The binder covers a surface of the ribonuclease P protein component where a helix lies beside several strands and their adjoining loops. Arginines and lysines are plentiful there, interspersed with nonpolar side chains. The binder is a largely helical, 85-residue minibinder.

Target sequence: MSGRPALATLTKRADFVAASRAGRAGTPGFLLQARKRRETEADPTLVRVGFTCSKKVGNAVARNRAKRRLREAARTVLPEAGRPGWDYVLVGRAGATADRPYELLLGDLRRAVETVHAPKAPAP

Starting binder sequence: MSEEEERRRLYYDIKSFLEQFISLAREFGAEDLKEKGERLLREVERAYREEDPSLETLRRFKERAEDLSAEFFTKEIMGEGSFDQ

Folding the sequences together gives this model.
Amino acid sequence: MSGRPALATLTKRADFVAASRAGRAGTPGFLLQARKRRETEADPTLVRVGFTCSKKVGNAVARNRAKRRLREAARTVLPEAGRPGWDYVLVGRAGATADRPYELLLGDLRRAVETVHAPKAPAP
Amino acid sequence: MSEEEERRRLYYDIKSFLEQFISLAREFGAEDLKEKGERLLREVERAYREEDPSLETLRRFKERAEDLSAEFFTKEIMGEGSFDQ
């Protein structure tokens, strides 16, 4: 059982802005954004992930703790659940990201990834 | 997919995107951006109901909705020093 996609980190502001234009799923612990890259954007076999926080999370210590917890969750979930050629951005929320039990954050992320990739219900 | 079906799918995609955006802007207390989203949603709904918009017109609505979301994230979420690295 090999073949998990490589997980890389988003570092450019432009990639975060692009993700903000794309589909999203909210969870109690954070907000997930997911964007399919064009074929010319980076290695199509990569799953990429970025981390940011709402300004309301607090000071640098609070923001770094929130991002660290999201990074840990992403390293656990996205190698299995992420799709090659996609960018994911996890956005930390005030209080919840730092305080929510870690196992619940993992479940949040698994469900959020399922949601952003789910077929849409037929339009009424 | 027929063009009619593609237009209908695109309309509901835009509507869903804006409804999610409005909810998010409300949660963050971004009242000006929430109101911009609400006005755009009403404009899109009216156009769809009354003007039978082309795919091109719907794509322009989608671009405007995405611009609002990017503006929101830039101002409210990603501020200077907010992202990894």

All structures and binding effects here come from computation rather than experiment. Each variant is made from and compared with the incumbent, the best design so far.

## Variant 1: M78V

What's the predicted binding verdict on M78V, in the binder's third helix?

Result: Unfavorable, with weaker binding. Methionine rests against target F16 and V17, whereas valine contacts target T52, C53 and K55. Binder S82 and D84 also lose polar contacts. The short, branched valine may be unable to fill methionine's place. The starting design stays.

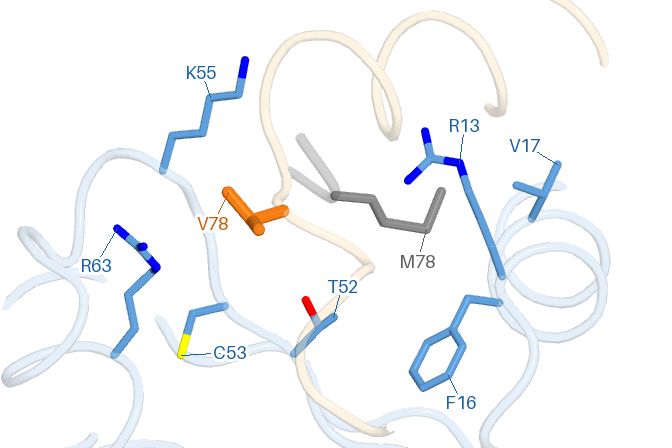
M78V, with the old side chain gray, the new one orange and target residues blue, including F16, V17, T52 and C53. Here and below, any dashes link polar atoms that lie close in one sampled model; the discussion ignores those that don't recur across predictions.

## Variant 2: D67Y

True or false: D67Y, in the third helix, is predicted to cost some binding.

Result: True, and the swap is dropped. Aspartate forms a salt bridge with target R21, which tyrosine only grazes. A bulky, neutral ring may suit this positive neighborhood less well than an acid.

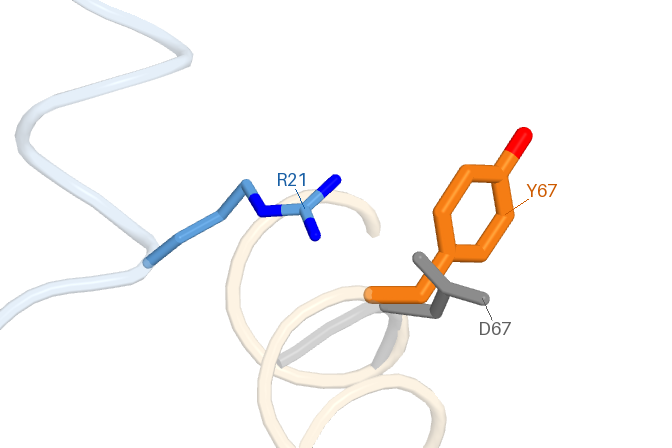
D67Y beside target R21.

## Variant 3: F73M

If the third helix carried F73M, would modelled binding get stronger?

Result: Yes, and this becomes the incumbent. Phenylalanine lies against target S20, Q33 and V91, while methionine keeps only S20. Binder F83 gains contact with target K12 and binder D84 with target K67, but other contacts disappear. A flexible side chain may ease the fit, though the contacts alone do not explain the gain.

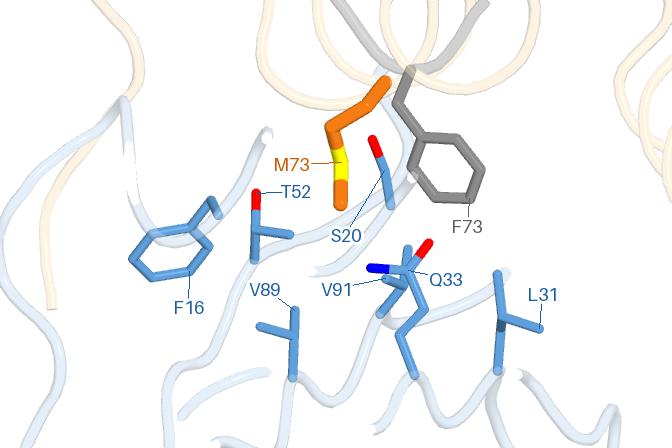
F73M among target S20, Q33, V91 and their neighbors.

## Variant 4: E66K and S69R

How do E66K and S69R, both in the third helix, affect the computed favorability of binding?

Result: It falls sharply, and the pair is rejected. Binder E66 forms a salt bridge with target R21, and binder S69 hydrogen-bonds to target R24 and the S20 backbone. After the swaps, the binder cannot be placed reliably. Crowding or repulsion is plausible, but this variant cannot separate the two changes.

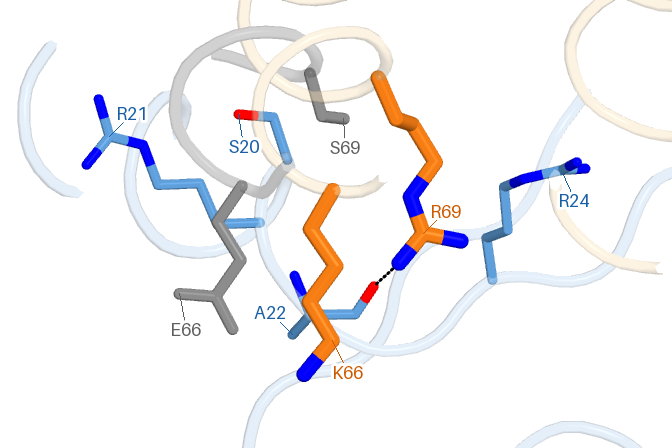
E66K and S69R near target S20, R21 and R24.

## Variant 5: F21N

What's the predicted verdict on F21N, in the first helix?

Result: Indifferent, so the incumbent stays. Phenylalanine hardly reaches target R24, while asparagine hydrogen-bonds to it. The new bond may only repay the cost of displacing water.

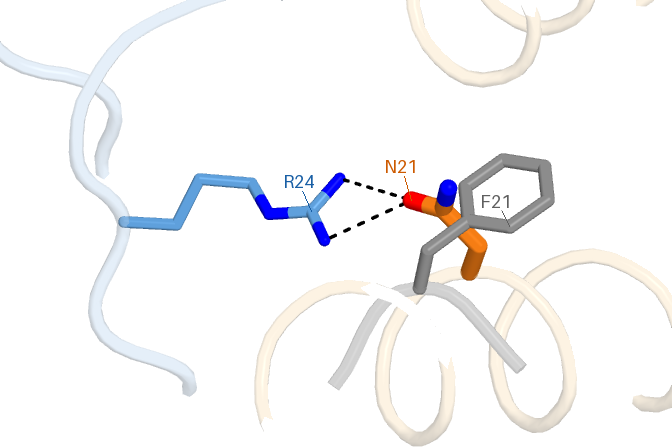
F21N beside target R24.

## Variant 6: E66Q

True or false: E66Q is expected to weaken binding.

Result: False; predicted binding is about the same, and the incumbent stands. Glutamine gives up the salt bridge to target R21 but still lies against it, adding hydrogen bonds that involve the backbone. Negative charge appears dispensable at this position.

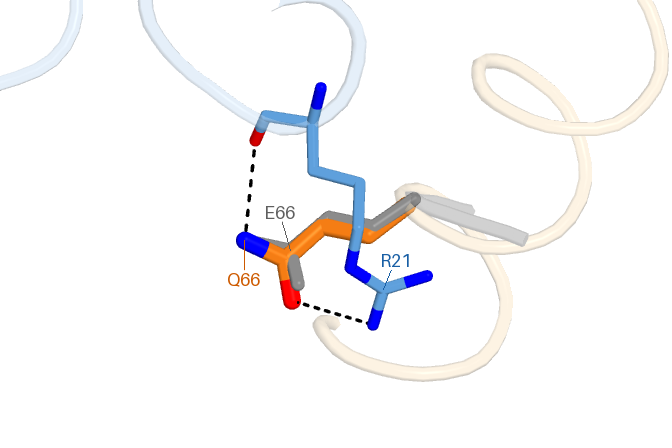
E66Q beside target R21.

## Variant 7: Q20Y

If the first helix carried Q20Y, would predicted binding strengthen?

Result: No, it weakens, and the swap is dropped. Glutamine only brushes target R24. Tyrosine covers target R24, G26 and L31 and hydrogen-bonds to the G26 backbone. However, binder I77 loses target T52, and binder D84 loses target K67. Accommodating the ring may disturb the fit elsewhere.

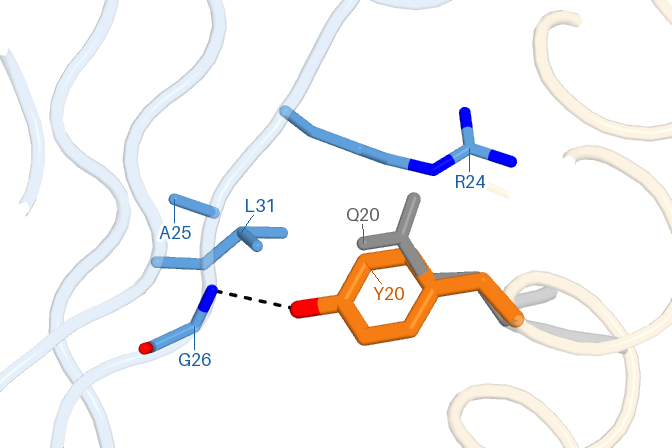
Q20Y with target R24, A25, G26 and L31.

## Variant 8: Q20K and E76Q

How do Q20K and the third-helix swap E76Q affect the computed favorability of binding?

Result: It goes down, and neither is kept. Lysine, like glutamine, scarcely meets target R24. Binder position 76 trades a backbone hydrogen bond with target K55 for glancing contact with target S54 and K56. Both swaps make the binder more positive, which may be unhelpful on this basic surface, but their shares are unknown.

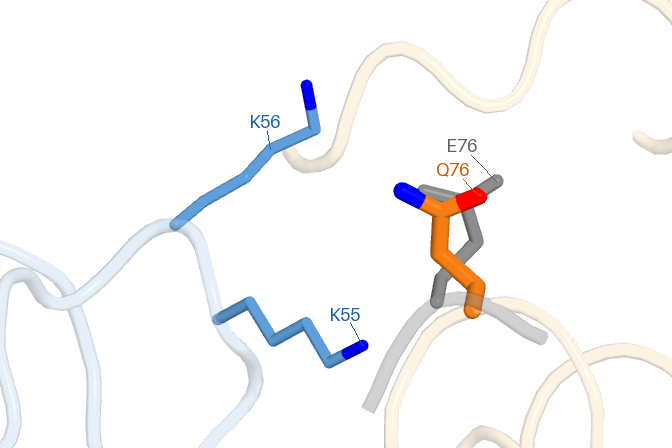
E76Q near target K55 and K56.

## Variant 9: I77L and M78E

What's the predicted verdict on the third-helix neighbors I77L and M78E?

Result: Strongly unfavorable, so the incumbent stays. Leucine keeps isoleucine's contacts with target T52 and V91. Glutamate abandons methionine's packing against target R13 and F16 for salt bridges with target R63 and K67, and the binder shifts position. The new charge pairs seemingly cannot compensate, although neither swap is tested alone.

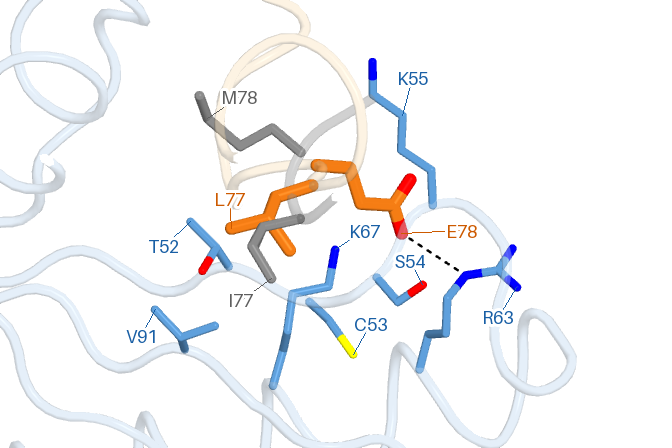
I77L and M78E with target T52, C53, R63, K67 and V91.

## Variant 10: F17E and D84W

True or false: F17E in the first helix and D84W in the tail would together cost predicted binding.

Result: True, a great deal, and both are discarded. In the incumbent, binder F17 rests on target R21 and R24, and the binder's D84 backbone hydrogen-bonds to target K67. The variant has no trustworthy bound arrangement, so the cause remains unclear.

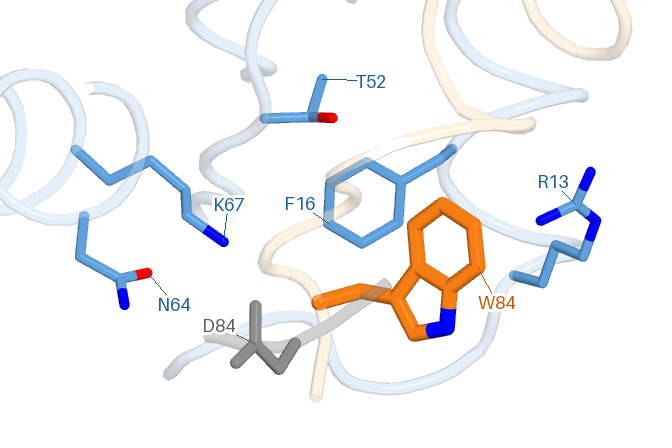
D84W laid onto the incumbent's pose, near target R13, F16, T52, N64 and K67.

## Variant 11: S69V

If the binder carried S69V, would modelled binding get stronger?

Result: No, it becomes far weaker, and serine stays. Valine lacks the hydroxyl that lets serine hydrogen-bond to target S20 and R24, and no dependable complex emerges. Together with the S69R variant, this suggests a site that needs a small polar side chain.

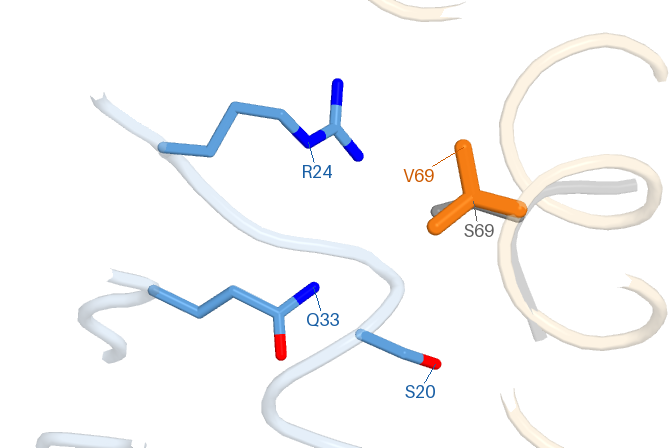
S69V with target S20, R24 and Q33.

## Variant 12: E27W and Q85F

How do E27W in the first helix and Q85F at the tail's tip affect the computed favorability of binding?

Result: It is essentially unaffected, and neither is kept. Tryptophan replaces a salt bridge to target R93 with packing against target P28, F30, R93 and A96. Phenylalanine keeps glutamine's contact with target F16 but loses its hydrogen bond to target L10. Gains and losses may cancel.

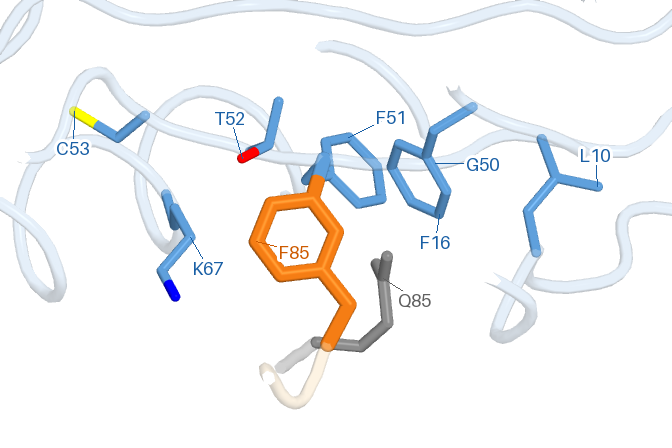
Q85F near target L10, F16 and F51.

## Variant 13: E27K and E66L

What's the predicted verdict on E27K with E66L?

Result: No real change, so the incumbent stands. The salt bridges to target R93 and R21 disappear, but lysine and leucine lie against those respective arginines. Arginine offers a hydrocarbon stem as well as a charge, which may explain the tolerance.

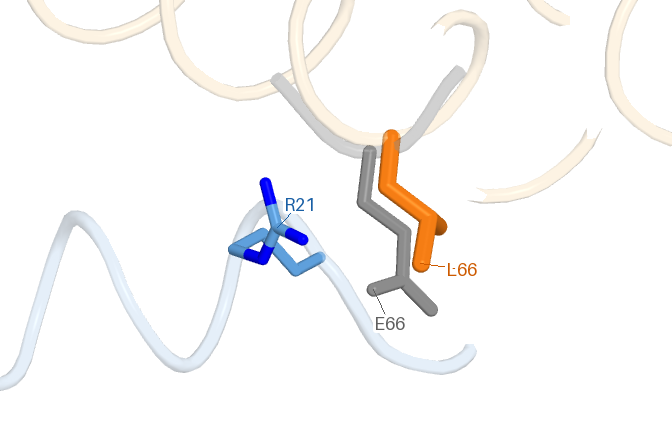
E66L beside target R21.

## Variant 14: F83D

True or false: F83D, in the tail, is predicted to cost binding.

Result: False; binding is retained, though the swap is not adopted. Phenylalanine touches target T11, K12, R13 and F16, while aspartate merely skims target K67. Neighboring binder D84 gains contacts with target T52, so the tail may compensate by rearranging.

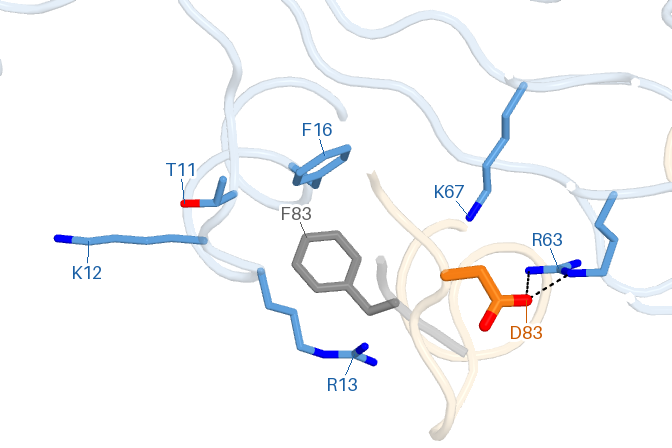
F83D with target T11, K12, R13, F16 and K67.

## Variant 15: E66K and M78L

If the binder carried E66K and M78L, would predicted binding strengthen?

Result: Yes, and both join F73M in the incumbent. Lysine stays against target R21 without the salt bridge. Leucine preserves methionine's packing with target R13 and F16 and adds T52. Binder A70 and M73 also gain contact with target R21 and V17, respectively. The third helix may sit more snugly, but neither swap can claim the credit alone.

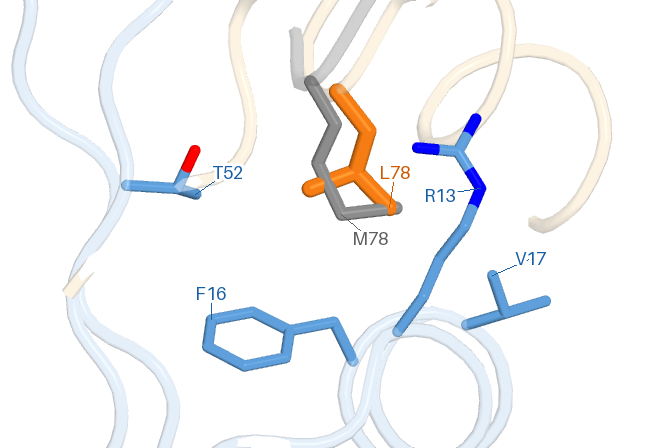
M78L among target R13, F16, V17 and T52.

## Variant 16: R8Q and E76K

How do the first-helix swap R8Q and the third-helix swap E76K affect the computed favorability of binding?

Result: It drops steeply, and both are rejected. Arginine lies against target A123 and hydrogen-bonds to the target's P124 backbone, whereas glutamine finds no lasting partner. Binder position 76 makes little contact either way, but now brings positive charge near target lysines. Lost anchoring, repulsion or both could be responsible.

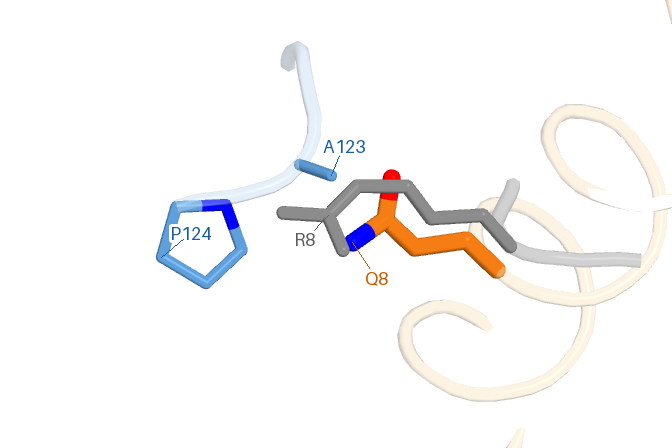
R8Q near target A123 and P124.

## Variant 17: F21L and L78G

What's the predicted verdict on F21L with L78G?

Result: Much weaker binding, so the incumbent stays. Binder position 21 remains at the fringe of target R24. Glycine gives up leucine's packing against target R13, F16 and T52 and may also loosen the helix. That loss fits the other variants at binder position 78, though it is not isolated here.

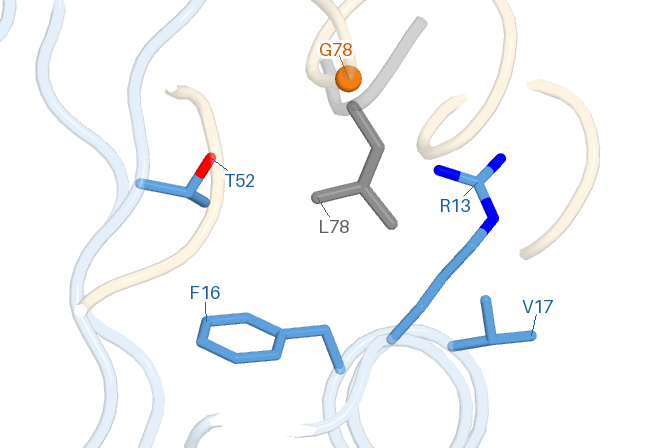
L78G with target R13, F16, V17 and T52.

## Variant 18: D67E

True or false: D67E is expected to cost some binding.

Result: False; predicted binding holds about level, and the incumbent is unchanged. Glutamate loses aspartate's salt bridge and only grazes target R21, as tyrosine does. The penalty for D67Y therefore probably reflects bulk or lost charge more than that particular bridge.

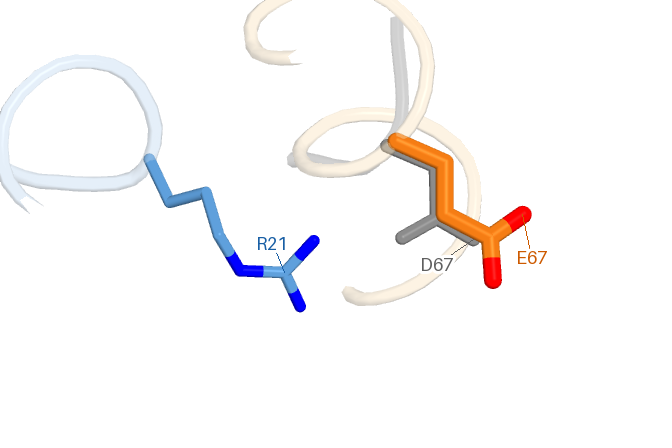
D67E beside target R21.

## The overall best design

The best design is variant 15, carrying E66K, F73M and M78L. It is predicted to bind far better than the start, and its interface is modelled with confidence.

Final binder sequence: MSEEEERRRLYYDIKSFLEQFISLAREFGAEDLKEKGERLLREVERAYREEDPSLETLRRFKERAKDLSAEFMTKEILGEGSFDQ

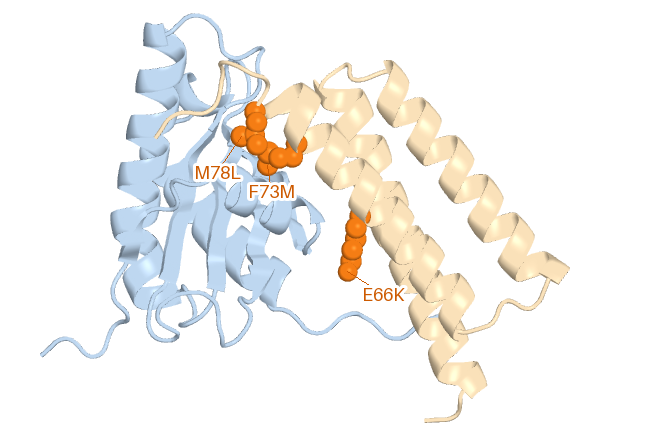
The final complex, with the target pale blue, the binder pale orange and the side chains changed by E66K, F73M and M78L as orange spheres.

## What this target wants

The predictions favor an interface built around the binder's third helix. Binder position 69 suits a small hydrogen-bonding serine facing target S20 and R24, and position 73 does better with methionine than phenylalanine. Beside binder I77, which covers target T52, S54 and V91, position 78 suits leucine or methionine, nonpolar and long enough to reach target F16. Binder R8, F17, E76 and D84 are prudent to keep, although the evidence comes only from paired swaps.

Binder positions 21, 27, 66, 83 and 85 appear more tolerant, and position 67 accepts either acid. The predictions disfavor valine at binder position 69, tyrosine at 20 or 67, and designs with a short or acidic residue at 78. Despite the target's many positive charges, they favor preserving the third helix's close fit over adding salt bridges at its expense.